A nanobody against a Bacteroidota anti-sigma factor antagonist

A serine at the start of a helix stands out in this site, offering both its hydroxyl and its backbone for hydrogen bonds beside a largely nonpolar surface. It belongs to an anti-sigma factor antagonist from Bacteroidota, and the binder is a 117-residue nanobody. All structures and outcomes here are computed predictions, and none comes from a laboratory measurement.

Target sequence, possibly one domain of the protein: MQIEQLPNGEKEHLRLSLRGELDALTAPKLYEEISRLVQERPGLQKITLHCRDLVYLSSAGAGILLMCMDNFAPKGITLELAEVQPEVYNILDLLGLTKLMSVSHA

Starting nanobody: QVQLVESGGGLVQSGDSLRLSCTASGRAVSDLFLGWYRQAPGKRRELVADIITDDKAKYADSVKGRFTISRDNTKDTVYLQMNSLKPEDTAVYYCNAFSYAEQTFYWGKGTQVTVSS

Computed backbone of the complex, before any changes:
Amino acid sequence: MQIEQLPNGEKEHLRLSLRGELDALTAPKLYEEISRLVQERPGLQKITLHCRDLVYLSSAGAGILLMCMDNFAPKGITLELAEVQPEVYNILDLLGLTKLMSVSHA
Amino acid sequence: QVQLVESGGGLVQSGDSLRLSCTASGRAVSDLFLGWYRQAPGKRRELVADIITDDKAKYADSVKGRFTISRDNTKDTVYLQMNSLKPEDTAVYYCNAFSYAEQTFYWGKGTQVTVSS
Repeated sequence: MQIEQLPNGEKEHLRLSLRGELDALTAPKLYEEISRLVQERPGLQKITLHCRDLVYLSSAGAGILLMCMDNFAPKGITLELAEVQPEVYNILDLLGLTKLMSVSHA
Repeated sequence: QVQLVESGGGLVQSGDSLRLSCTASGRAVSDLFLGWYRQAPGKRRELVADIITDDKAKYADSVKGRFTISRDNTKDTVYLQMNSLKPEDTAVYYCNAFSYAEQTFYWGKGTQVTVSS
């Protein structure tokens, strides 16, 4: 899985592009990278994960996203998923994450 | 703390079936995010099968239609039924669990599956 920070001019909004698969092999690195970026950006208010090229999501991957949401909410940071492919959206929906965070379709 | 123990691996011929088991201790499997992974010699570990719900699973394309993941919550065990085995399925198979409550991943030590042509 590849994680790429997308350039923008907003200090309060972090945009990351996710490419490939989010599962137990890749989820620890995603959490580590997001956590590092959160620590580097006092005043961060929103993280958008752009999932256009995210083609697989395992249950453990969904679990890491839920953990991110719960760990960042006390810091005033909202997590959202954008451009989510239909198969990944269905997994998020079956696991209840579409009711807990903003998830938009590709 | 969760511990995972895989079993059921072995040496088989192409076309054979095997069933792998992964027994969890320390936490009920109904409370875990569970999947099977594999690693062939000299290759990266890869996802094989993942339980979404009791009625829904996801599979790697290379095993779809041949492998079935399931779990028995009364035995705290997750299974991988492997049918129509091919030499390409030769690998160490690992059980994985993510515990949201502990915010931690757990891996078993693996079980070897060898498929001869």

Numbering runs sequentially along each chain, without an antibody scheme. The serine is target S59, and it meets the binder's CDR2. CDR3 covers the rest of that helix, while framework residues Y37, R45 and W107 lie against the target loop around A24 and L25. Each trial makes one substitution in the reference, the best design so far.

The first trial is I51L in CDR2, where the isoleucine's backbone hydrogen-bonds to target S59. The substitution is modeled as leaving binding unaffected, and the reference stays. Leucine keeps the bond, which needs no particular side-chain atom.

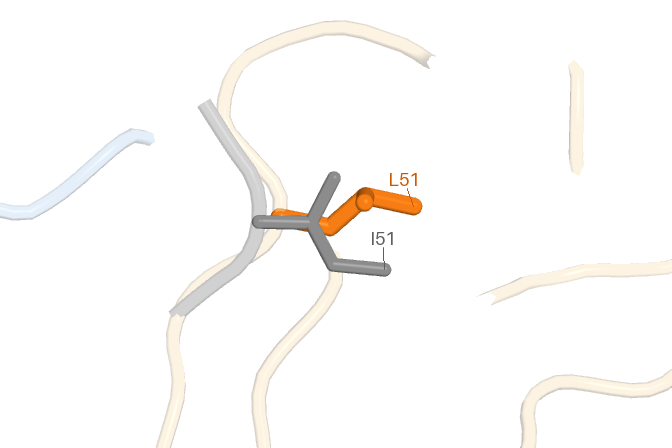
I51L, with the old side chain gray and the new one orange; target residues are blue in close-ups, but none is near enough to draw here. Dashes in these pictures mark polar contacts in a single prediction; the text counts only contacts that most of the models share.

F98Q replaces a CDR3 ring that rests on target A60, G63 and I64. The variant is predicted to perform on a par with the reference and is not kept. Glutamine still covers A60 and G63 but misses I64, while binder Y100 gains packing against target D70. The ring appears dispensable.

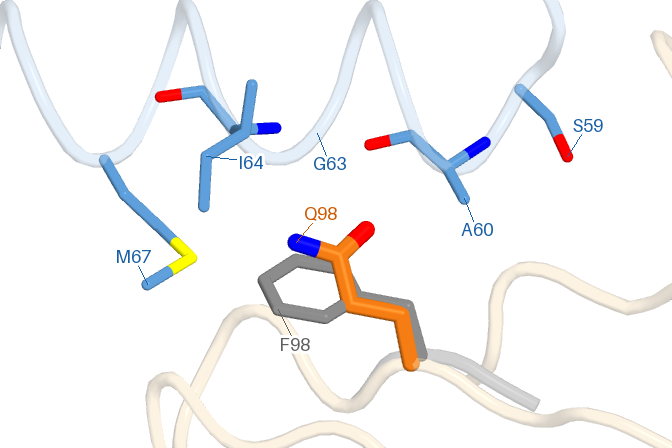
F98Q beside target S59, A60, G63, I64 and M67.

D50G removes a CDR2 aspartate that lies against target S58 and S59 and hydrogen-bonds to the latter's side chain and backbone. The variant's predicted grip is far looser, so it is discarded. The nanobody adopts a different pose, with the glycine just grazing the target's L100. The aspartate's bonds probably help fix the original orientation.

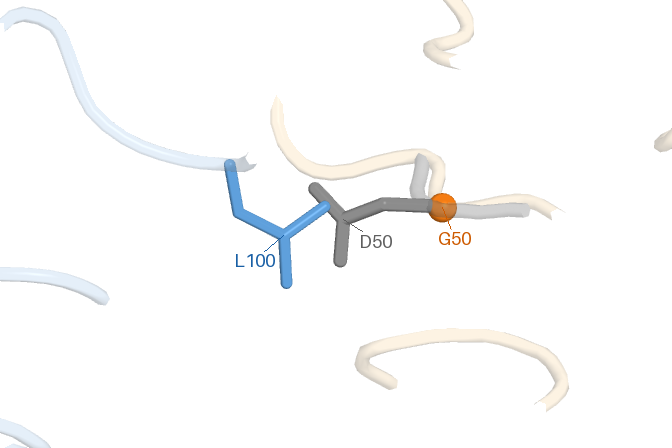
D50G near target L100, with the old binder laid onto the new pose.

Y100P changes a CDR3 tyrosine that sits on target L66 and M67 and hydrogen-bonds to D70. The modeled complex seems much more loosely bound, and the tyrosine stays. No reliable pose emerges. Proline has little reach and restricts the backbone, so it may both uncover the patch and distort the loop.

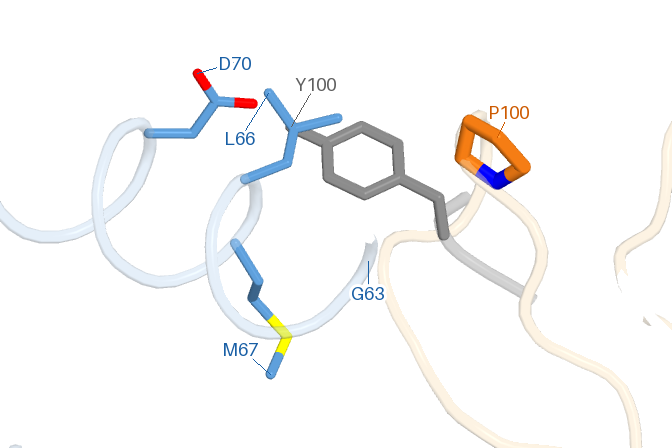
Y100P with target G63, L66, M67 and D70.

Y100K puts lysine in place of the same tyrosine. This variant is predicted to bind far less avidly and is also dropped. Its placement is uncertain. Although target D70 could in principle pair with lysine, a charge may be a poor cover for nonpolar L66 and M67.

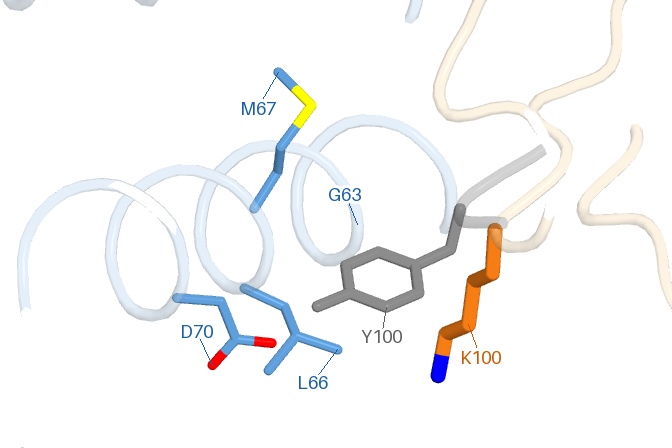
Y100K laid onto the earlier pose, near target G63, L66, M67 and D70.

Y59N alters a CDR2 tyrosine that has no lasting contact with the target. Predicted binding gets better, and this becomes the reference. The asparagine makes no consistent contact either, and neighboring binder K58 loses its packing on target I91. The contacts do not explain the gain.

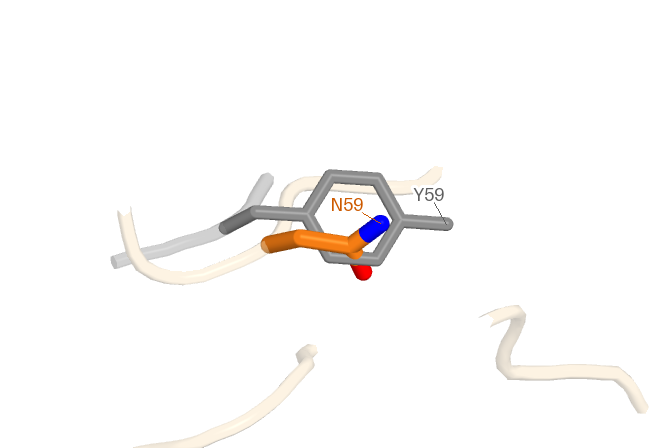
Y59N, with no target residue close enough to draw.

I51N returns to the isoleucine whose backbone bonds to target S59. In the model it appears to impair binding severely, and it is rejected. No dependable pose is found. Since leucine is tolerated, a nonpolar side chain may be needed within the nanobody to hold this backbone in position.

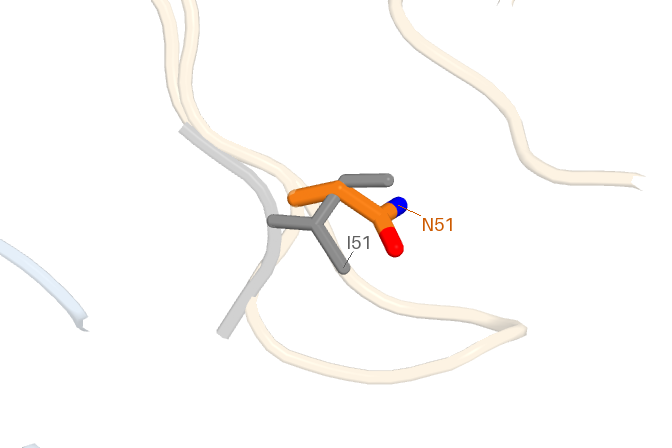
I51N laid onto the earlier pose, with no target residue close enough to draw.

F105K replaces a CDR3 phenylalanine nestled among target A24, A27, P28, A60 and I64. This form is predicted to perform far worse than the reference, which stands. Lysine retains only P28. Its flexible chain and charged tip probably suit this nonpolar hollow poorly.

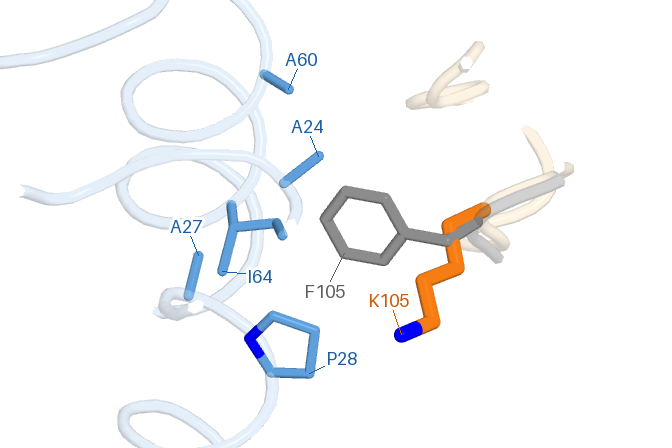
F105K among target A24, A27, P28, A60 and I64.

K58Q changes a CDR2 lysine that leans on target Y56 and forms a salt bridge with E87. The modeled grip is tighter than before, and the reference now carries Y59N and K58Q. Glutamine gives up the salt bridge but hydrogen-bonds to target Y56 and the backbone of L57, while packing on Y56 and I91. An amide can both donate and accept hydrogen bonds, which may suit this loop better than a positive charge.

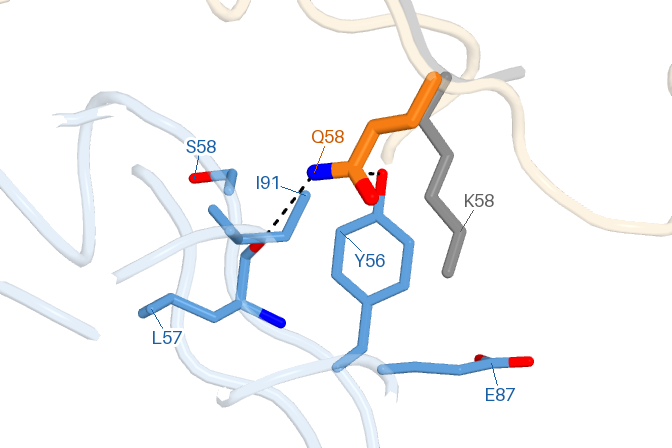
K58Q with target Y56, L57, S58, E87 and I91.

F33T shrinks a CDR1 residue that covers target S59, A60 and G63. The predicted complex seems just as tightly bound, so the reference is unchanged. Threonine keeps S59 and A60 and loses G63, suggesting that the ring's extra reach adds little.

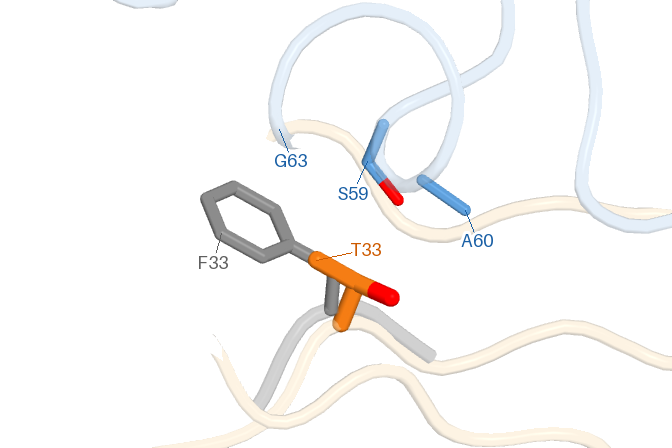
F33T beside target S59, A60 and G63.

T104K alters a CDR3 threonine with no regular target partner. The variant is expected to bind about as well as the reference and is not adopted. Lysine finds no steady partner either, and probably leaves its charge in solvent.

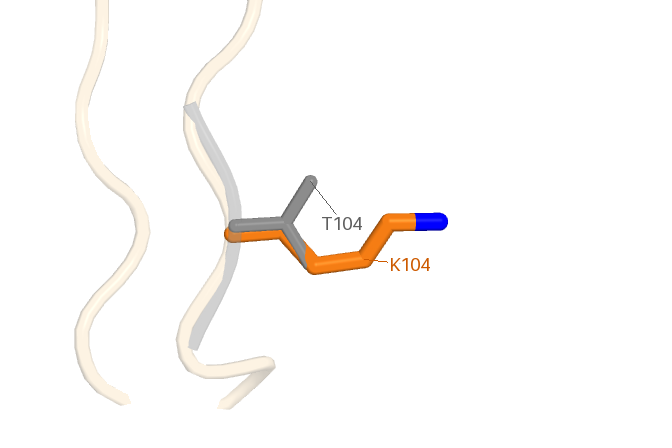
T104K, with no target residue close enough to draw.

F105I revisits the phenylalanine in the hollow lined by target A24, A27, P28, A60 and I64. Predicted binding stays where it was, as does the reference. Isoleucine holds A24, P28 and I64, while binder D50 gains a hydrogen bond to target Y56 and loses packing on S59. Set against the lysine result, this suggests that nonpolar character matters more here than aromaticity.

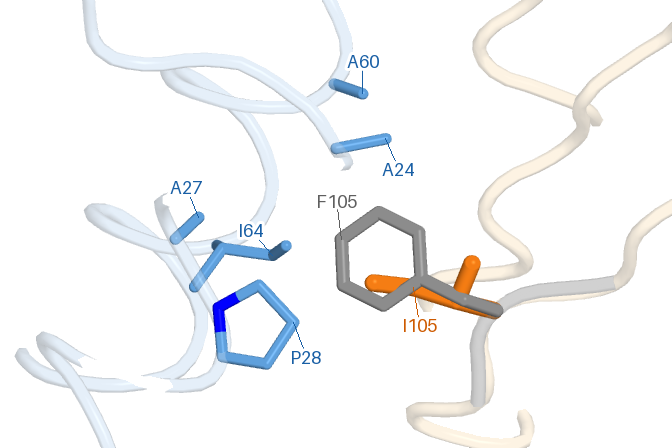
F105I among target A24, A27, P28, A60 and I64.

I51V shortens the isoleucine that bonds through its backbone to target S59. The modeled substitution appears to leave binding unaffected and is not carried forward. The bond persists. Valine, leucine and isoleucine all serve where asparagine does not, consistent with a nonpolar supporting role.

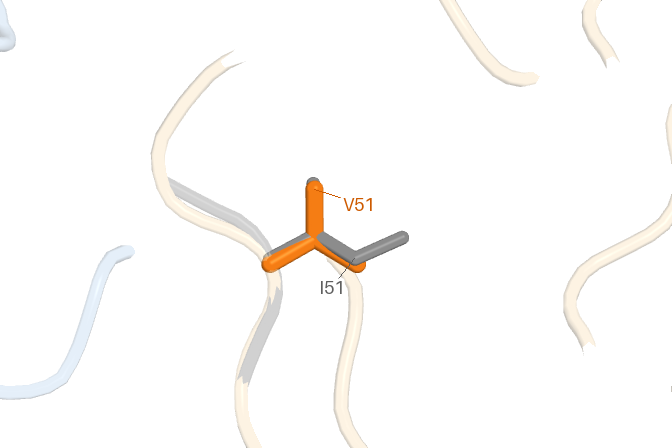
I51V, with no target residue close enough to draw.

F33E puts an acid in place of the ring over target S59, A60 and G63. It is predicted to perform on a par with the reference, which is retained. Glutamate packs on S59 and A60 and hydrogen-bonds to S59. Binder D50 loses its packing on that serine and its bond to the hydroxyl, but gains a bond to target Y56 as binder Q58 loses its own. Binder L47 also meets target D23. These exchanges may roughly cancel.

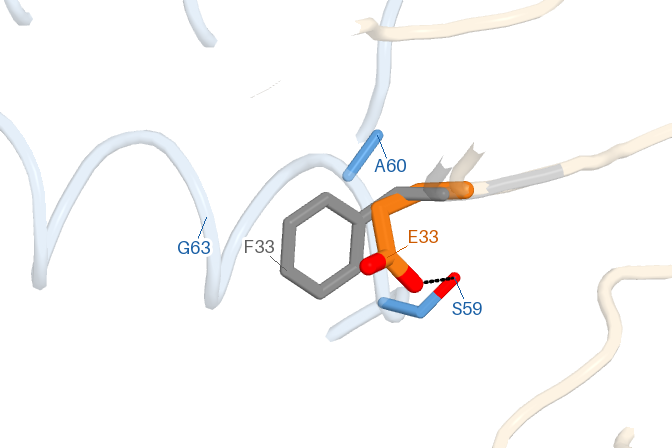
F33E beside target S59, A60 and G63.

D50Y places a large ring where the aspartate lies against target S58 and bonds to S59. The predicted grip is far looser, and the aspartate stays. The model settles on no convincing pose. With glycine also faring badly, the likely requirement is a compact hydrogen-bond acceptor. Acidic side chains commonly suit the exposed backbone amides at the start of a helix.

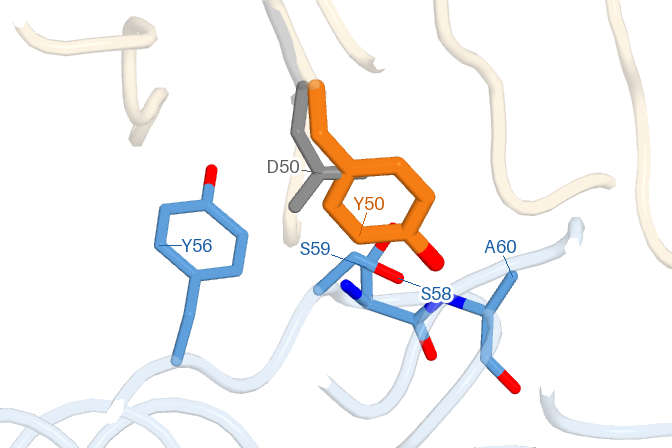
D50Y laid onto the earlier pose, near target Y56, S58, S59 and A60.

Q58R replaces the glutamine that bonds to target Y56 and the L57 backbone and packs on Y56 and I91. The modeled complex seems more loosely bound, so glutamine remains. Arginine packs on Y56, E87 and I91 and restores the salt bridge to E87, but loses the glutamine's hydrogen bonds. As with lysine, the ion pair appears to be worth less than those bonds.

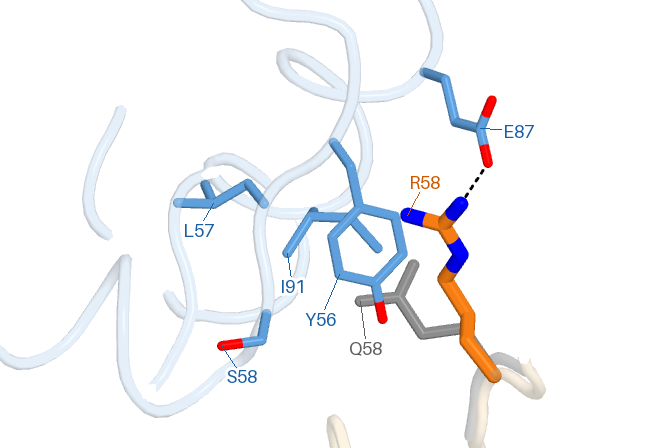
Q58R with target Y56, L57, S58, E87 and I91.

Y100L exchanges the tyrosine that covers target L66 and M67 and bonds to D70. The variant is predicted to bind more avidly and becomes the reference. Leucine keeps L66 and M67 without the D70 bond. That bond therefore looks unnecessary, and an aliphatic side chain may fit the patch better, without lysine's charge or proline's constraint.

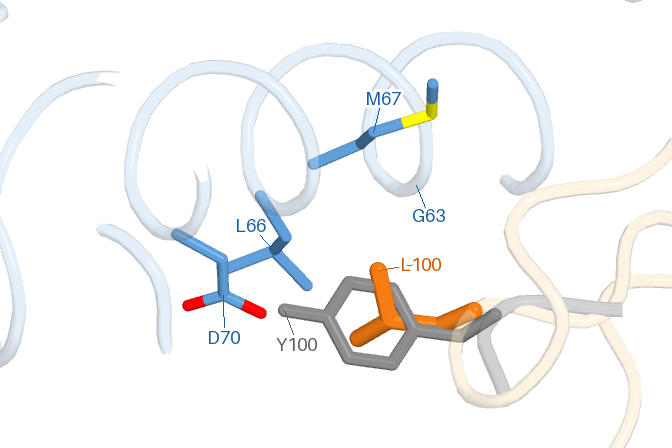
Y100L with target G63, L66, M67 and D70.

The best design overall carries K58Q, Y59N and Y100L. Its interface is modeled with confidence, and its predicted binding is far better than the starting nanobody's.

Final nanobody: QVQLVESGGGLVQSGDSLRLSCTASGRAVSDLFLGWYRQAPGKRRELVADIITDDKAQNADSVKGRFTISRDNTKDTVYLQMNSLKPEDTAVYYCNAFSLAEQTFYWGKGTQVTVSS

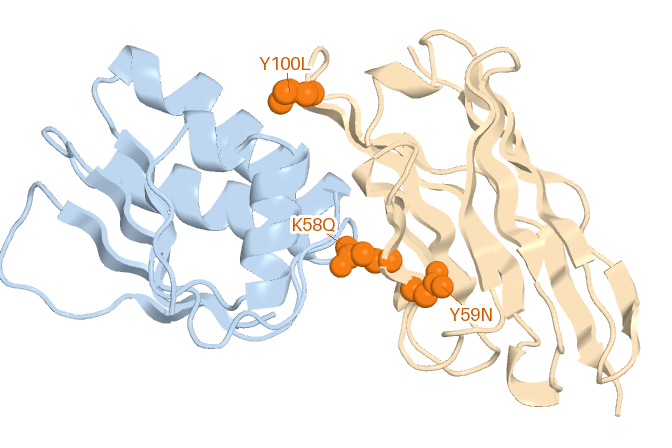
The final complex, with the target pale blue, the binder pale orange and the side chains that differ from the start as orange spheres.

The predictions favor a polar anchor in CDR2 with nonpolar packing in CDR3. In CDR2, they favor aspartate at binder position 50 against target S59, an aliphatic residue at 51, and glutamine at 58 for target Y56 and the L57 backbone. Asparagine at binder 59 helps for reasons the contacts do not reveal. In CDR3, they favor leucine at 100 over target L66 and M67, and phenylalanine or isoleucine at 105 between target A24, P28 and I64.

Binder positions 33, 98 and 104 tolerate the polar substitutions tried, without predicted gain. Other contacts remain untested, including binder I52 on target I91, L94 and L95, binder Q103 with target M67 and N71, and the framework against target A24 and L25. The predictions argue against glycine or tyrosine at binder 50, asparagine at 51, proline at 100, lysine at 100 or 105, and trading the glutamine's hydrogen bonds at 58 for a salt bridge to target E87.